# Fitting a Helical Minibinder to a DUF4440 Protein

Let's begin with a tyrosine. It sat on a strand of our target, a DUF4440 domain-containing protein from Dasania, and both helices of a 63-residue minibinder met over its ring.

Here is the target sequence: MSAANADSKTVDIKGGASDKALQAFKQAIRKKYDLKERAFKENDVMGLVDGFYAKNALLVEEKKVVNGYEQVVKMYEELVPGAKSVGIQSNYTYLSKEGSVGYDYTTFHVSLVDGNEFDLKLLFIWEKINGEWFCISDMYIPGKF

And here is the starting binder: MSIEEDINLLLIELLIEASEEFYDIMKGEDDFPDEEFEEKLKEFNERLEEKLRIIREARDKNQ

Predicted complex (target, then binder):
Amino acid sequence: MSAANADSKTVDIKGGASDKALQAFKQAIRKKYDLKERAFKENDVMGLVDGFYAKNALLVEEKKVVNGYEQVVKMYEELVPGAKSVGIQSNYTYLSKEGSVGYDYTTFHVSLVDGNEFDLKLLFIWEKINGEWFCISDMYIPGKF
Amino acid sequence: MSIEEDINLLLIELLIEASEEFYDIMKGEDDFPDEEFEEKLKEFNERLEEKLRIIREARDKNQ
């Protein structure tokens, strides 16, 4: 990812936590996205899930819900063979006033092994659990910001 | 059905409902000035956070 694109294109949604807390949140989840991008390139199914999603995460996929760890792993096992890489760019970020729940609206770019590419507008919802951020839910629609 | 399963079903229903609102906001992005769109996201985040907090409190009382 280009460093210039990451810093200059993210909008901080006001009205929640302090700017300091929001910047710390953004830095923490960027590391999670870096790991996810790497895990996709390496076809590392467990790396796509462990350390990223909460064990009880609920992912909204085409108006159904992928419910918890085992289902999320199975979903990624089905996706990985066709996926070459992904790129995740934060576009709008909000951190709750209490600093414990964060919302990050991203452009999620997918490159497939067959050469096709597409974008998703993908919301990652994050919760701070025992001092570490985990994704508790995500949802998406085709498109980019 | 256990109390934990009941709470999880409520959370699932909440997220499906939230996804419909999310879809509507995302489909309408180009219809709004940037500041108005940002406010829609803020309002959505706050509504969803309140509902999640209520469910989290119910879960905590049953732990």

That tyrosine was the target's Y105. Binder helix 1 also covered the target's L58, V65, M139 and I141, while helix 2 ran along its Y92, Y94 and Y103. Every structure and outcome here was a computer's prediction, with nothing measured. Each mutant was made from, and compared with, the best design so far, which I'll call the parent sequence.

## Around the central tyrosine

The first mutant, E20Q, E29V and L41W, ranked far lower than the parent sequence. Removing the helix 1 glutamates cost salt bridges to the target's K63 and K121. On helix 2, tryptophan kept leucine's partners, but binder F37 lost hold of the target's Y92 and F145, possibly through crowding.

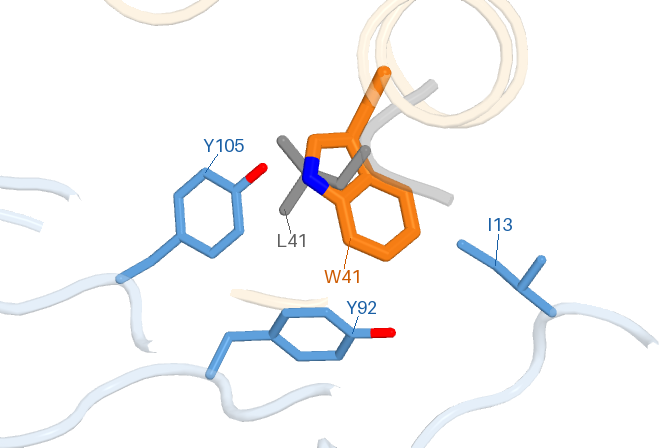
L41W is shown with the old side chain gray, the new one orange, and target residues I13, Y92 and Y105 blue. Each close-up shows one of several predicted models, with close polar atoms joined by dashes; only those that persist from model to model count as bonds in the text.

The calculation strongly disfavored F22H, E38Q and R59I. Binder F22 had nestled among the target's Y105, L123, M139 and Y140. Histidine lost Y140, and its polar ring probably suited this greasy patch less well. Position 38 kept its neighbors, and position 59 had little contact to lose.

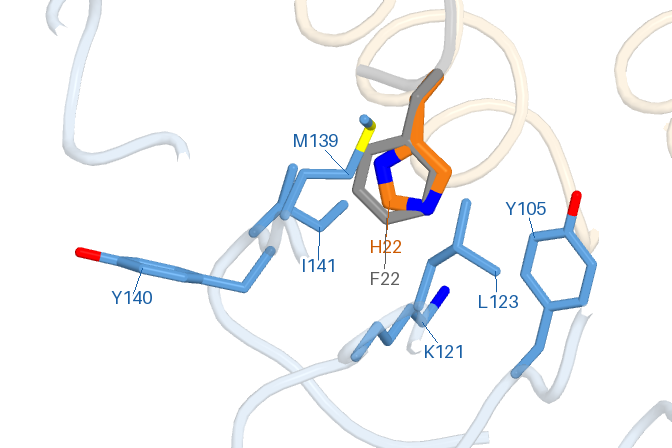
F22H appears among target residues including Y105, L123, M139 and Y140.

With F22M, Y23M and E38I, predicted affinity decreased. Binder M23 added contact with the target's V60, and binder I38 with its I13, but position 22 again lost the target's Y140. Methionine is nonpolar, so phenylalanine's shape may have mattered too.

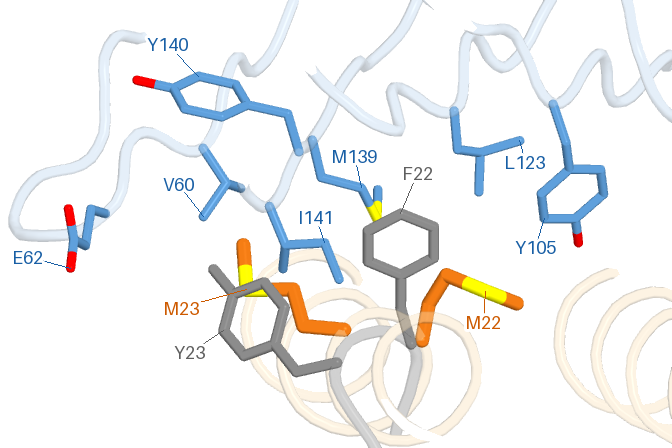
F22M and Y23M are drawn with target residues including V60, Y105, Y140 and I141.

Next came I16V, M26V and L41M, which ranked much lower. Both valines shortened helix 1's reach: position 16 now only grazed the target's V65, and position 26 let go of its Y105. Binder M41 kept leucine's partners, which made the valines the likelier cause.

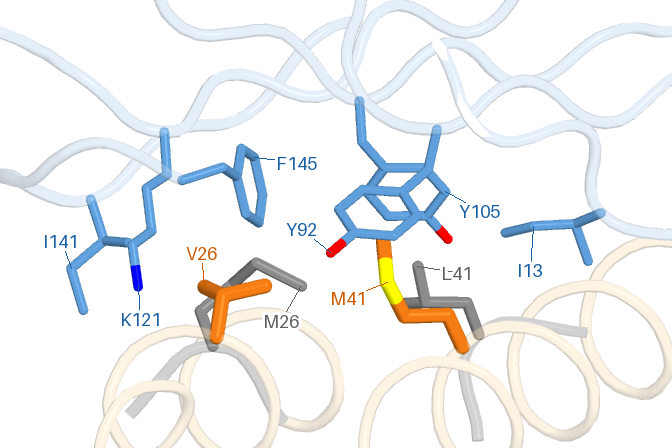
M26V and L41M are shown with the target's I13, Y92, Y105, K121, I141 and F145.

The mutant carrying I12N, L41V and F44Y was disfavored. Valine at 41 kept the target's Y105 but fell short of its I13 and Y92, while polar asparagine at 12 gave up the target's L58. Position 44 stayed marginal. Thinner hydrophobic contact on both helices was a plausible explanation.

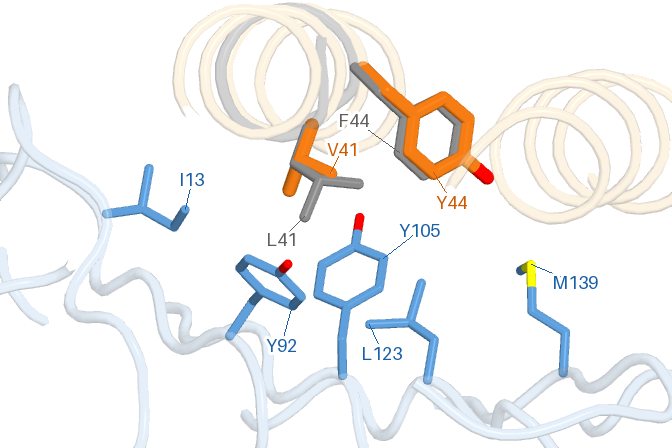
L41V and F44Y appear with the target's I13, Y92, Y105, L123 and M139.

Predicted affinity also fell with N8T, N45F and L48M. Binder N45 had hydrogen-bonded to the target's Y103 and Y105. Phenylalanine reached the target's I13 and L123 but made neither bond, and its bulk may have been awkward among the tyrosines. Positions 8 and 48 changed little.

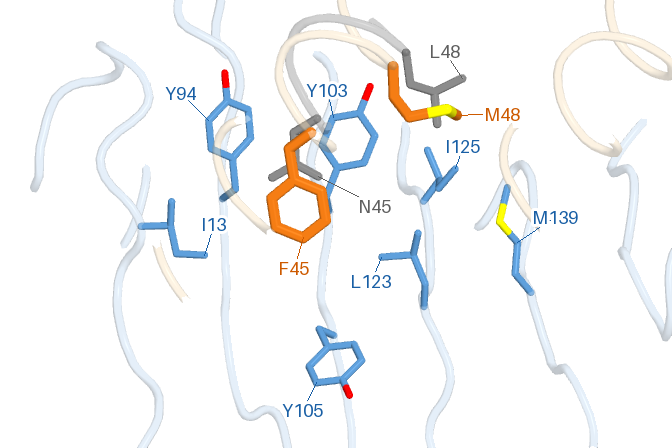
N45F and L48M are drawn with target residues including Y94, Y103, Y105 and L123.

L11I, M26Q and L41I together ranked lower. Binder M26 had lain against the target's Y105, K121, I141 and F145, whereas glutamine, similar in length but polar, found no lasting contact. That suggested a preference for a nonpolar side chain, although position 41 also lost the target's I13.

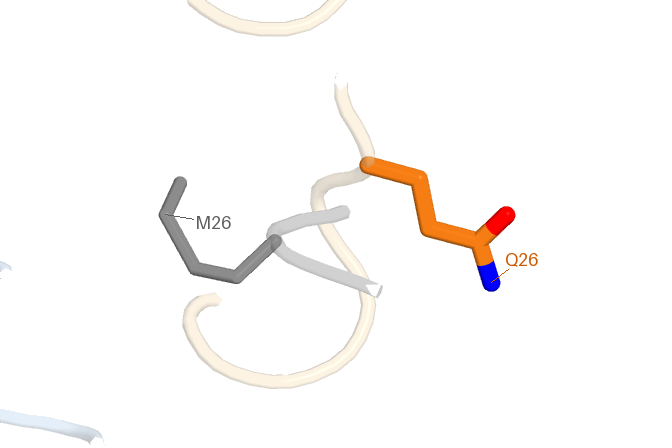
M26Q is shown with the old binder laid onto the new pose and no target residue near enough to draw.

## The near end of helix 1

The calculation favored N8Q, A18M and R53K, and this mutant became the parent sequence. Binder N8 had only brushed the target's L58 and N67, and glutamine, one carbon longer, settled against that leucine. Neither M18 nor K53 of the binder held a steady contact, though its F44 and L52 gained the target's Y105 and I125, respectively. Glutamine's reach may have helped, but no swap was tested alone.

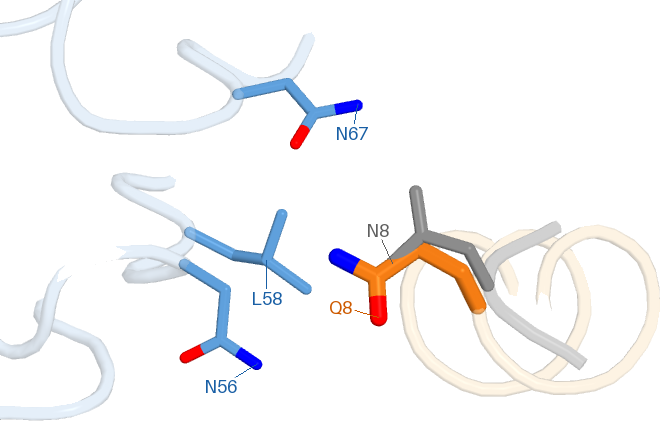
N8Q appears beside the target's N56, L58 and N67.

## The tyrosine row and the central patch

L48A, E49K and K53N, all on helix 2, ranked far below the new parent sequence. Binder L48 had rested on the target's Y103 and I125, and binder E49 had hydrogen-bonded to its Y94. Trimming one and reversing the other's charge could have undone that, but the mutant could not be placed reliably, so there were no new contacts to interpret.

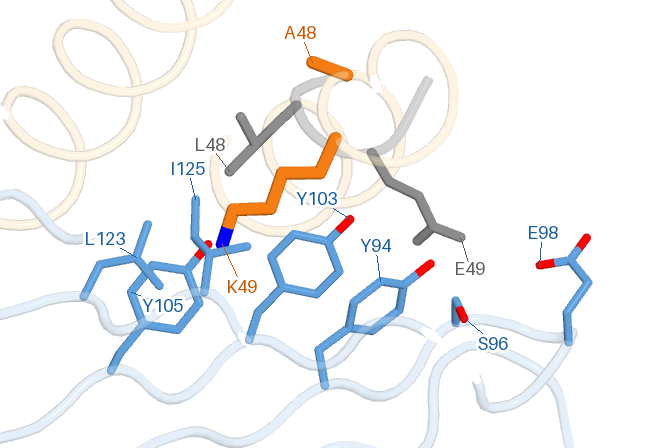
E49K and L48A are laid onto the earlier design's pose, with target residues including Y94, E98, Y103 and I125.

Predicted affinity dropped sharply with L41M, E49L and R56T. Leucine at 49 stayed among the tyrosines but could not hydrogen-bond to the target's Y94, and threonine at 56 forfeited the salt bridge to its E127. Position 41 kept its partners, so the lost polar interactions seemed the better explanation.

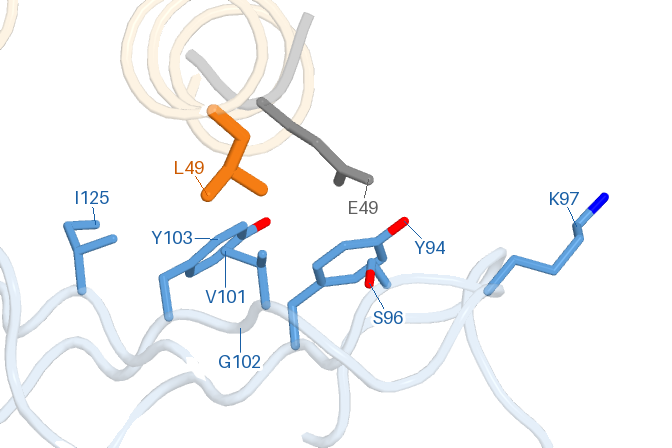
E49L is drawn with target residues including Y94, S96, V101 and Y103.

L15S, M26E and E38F were heavily disfavored. Serine at 15 left the target's L58 and S137 for its M139, and glutamate at 26 abandoned methionine's site, merely skimming the target's K144. Binder F38 picked up the target's V11, but the whole binder shifted, plausibly because hydrophobic anchors on helix 1 had turned polar.

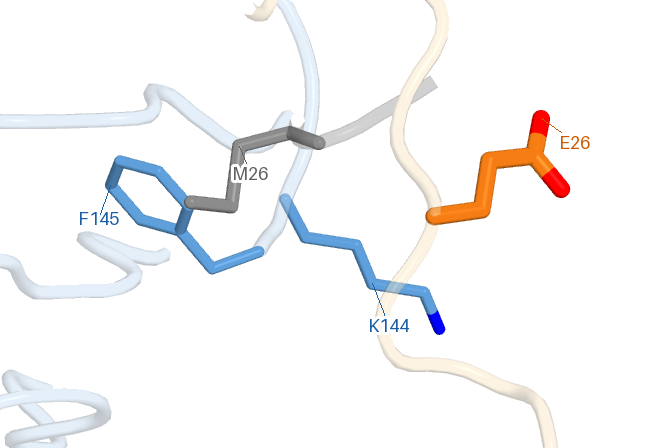
M26E is shown with the target's K144 and F145, the old binder laid onto the new pose.

The mutant with F37I, F44Y and E49W ranked far lower. Tryptophan at 49 traded the target's Y94, S96 and Y103 for its V101 alone. Binder I37 lost the target's F145, and binder Y44 drew back from its Y105. Each swap loosened contact with an aromatic ring, so any could have contributed.

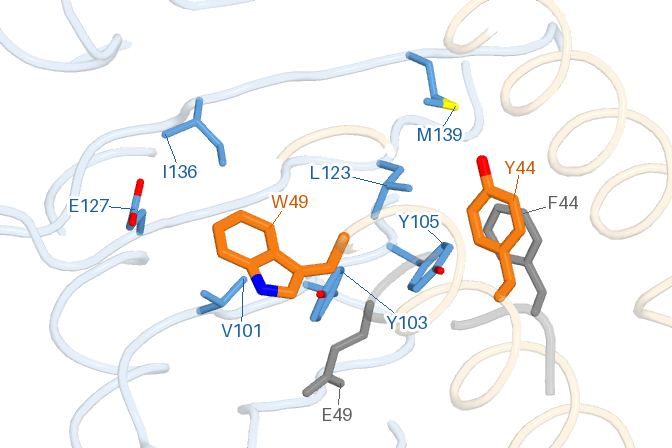
E49W and F44Y appear with target residues including V101, Y103, Y105 and L123.

For M26F, F44M and R56K, predicted affinity decreased. Phenylalanine at 26 gained the target's Y105 but no longer lay along its K121 and I141, perhaps lacking methionine's flexibility. Position 44 kept its partner. Lysine at 56 lost the salt bridge to the target's E127, suggesting that arginine's reach mattered as well as its charge.

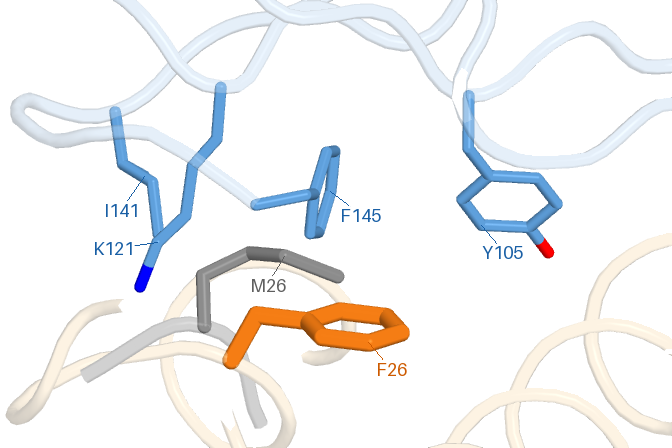
M26F is drawn with the target's Y105, K121, I141 and F145.

The calculation strongly disfavored S19L, F37Y and E46W. Binder L19 gained the target's V60 and binder Y37 hydrogen-bonded to its K121, while the tryptophan found no stable partner. Those contacts did not explain the drop, though elsewhere binder Q8 and I12 lost the target's L58, and binder I16 lost its V65.

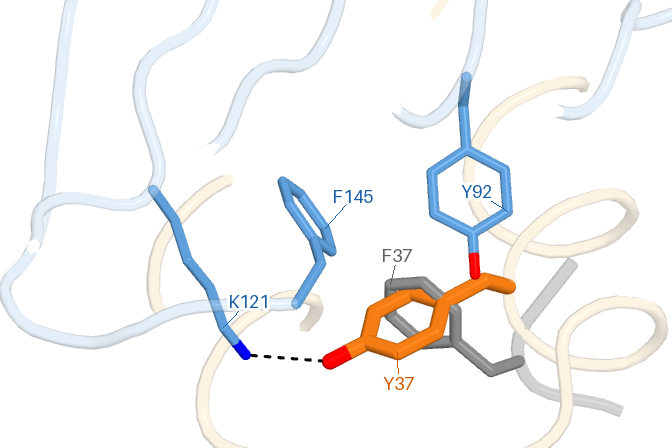
F37Y appears beside the target's Y92, K121 and F145.

With L41M, N45V and E49D, predicted affinity increased, and these swaps passed into the parent sequence. Methionine at 41 added the target's F145 and a backbone hydrogen bond with its Y105. Valine at 45 gave up a hydrogen bond but stayed against the target's Y94, Y103 and Y105. The shorter aspartate at 49 hydrogen-bonded to the target's Y103 instead of its Y94, still near its like-charged E98.

Notice that L41M had also appeared in two mutants that ranked far lower. The combination may have fitted the tyrosine row more snugly, but no single swap could take the credit.

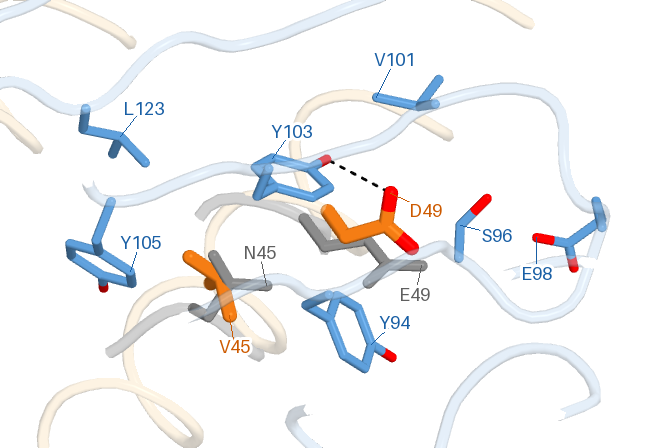
E49D and N45V are shown with target residues including Y94, E98, Y103 and Y105.

## The leucine patch and the acidic edge

L15I, E46Q and R56E ranked lower than that parent sequence. Isoleucine at 15 kept the target's L58 but lost its V60 and S137, while position 46 stayed on the target's Y94. Glutamate at 56 replaced a salt bridge to the target's E127 with likely repulsion, and binder R59 lost its bridge to that residue too.

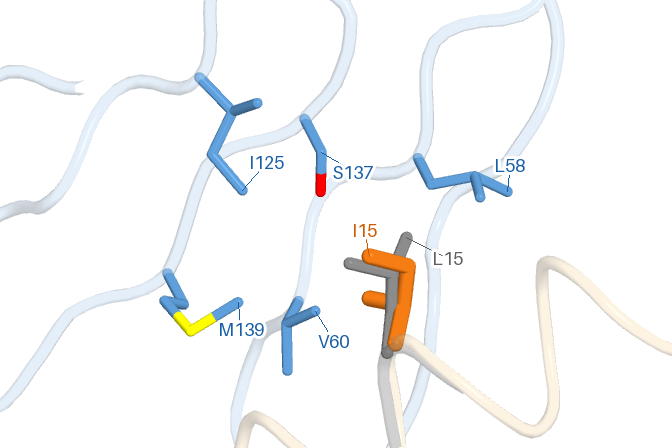
L15I is drawn with the target's L58, V60, I125, S137 and M139.

## The whole interface

The best design overall carried N8Q, A18M, L41M, N45V, E49D and R53K. It ranked higher than the start, and its interface was predicted with confidence.

Here is its sequence: MSIEEDIQLLLIELLIEMSEEFYDIMKGEDDFPDEEFEEKMKEFVERLDEKLKIIREARDKNQ

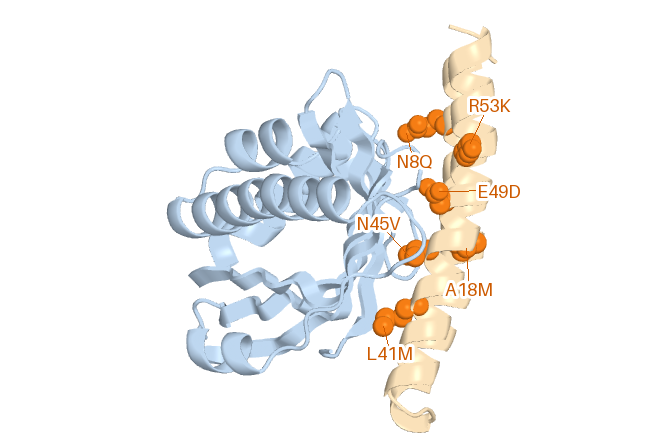
The final complex is shown with the target pale blue, the binder pale orange, and side chains that differ from the start as orange spheres.

So what did this target want? Because swaps came in groups, each preference was an inference. On binder helix 1, the predictions favored Q8 and nonpolar I12, L15 and I16 over the target's L58 and V65, an aromatic F22 against its Y105 and M139, and a flexible, nonpolar M26 beside its K121, I141 and F145. Binder E29 supplied a salt bridge to that lysine.

On helix 2, they favored moderately sized nonpolar side chains at 41, 45 and 48 along the target's tyrosines, a hydrogen-bonding acid at 49, and arginine at 56 facing the target's E127. They disfavored mutants that made binder positions 12, 15, 22 or 26 polar, put large rings at 41, 45 or 49, or gave up the arginine at 56.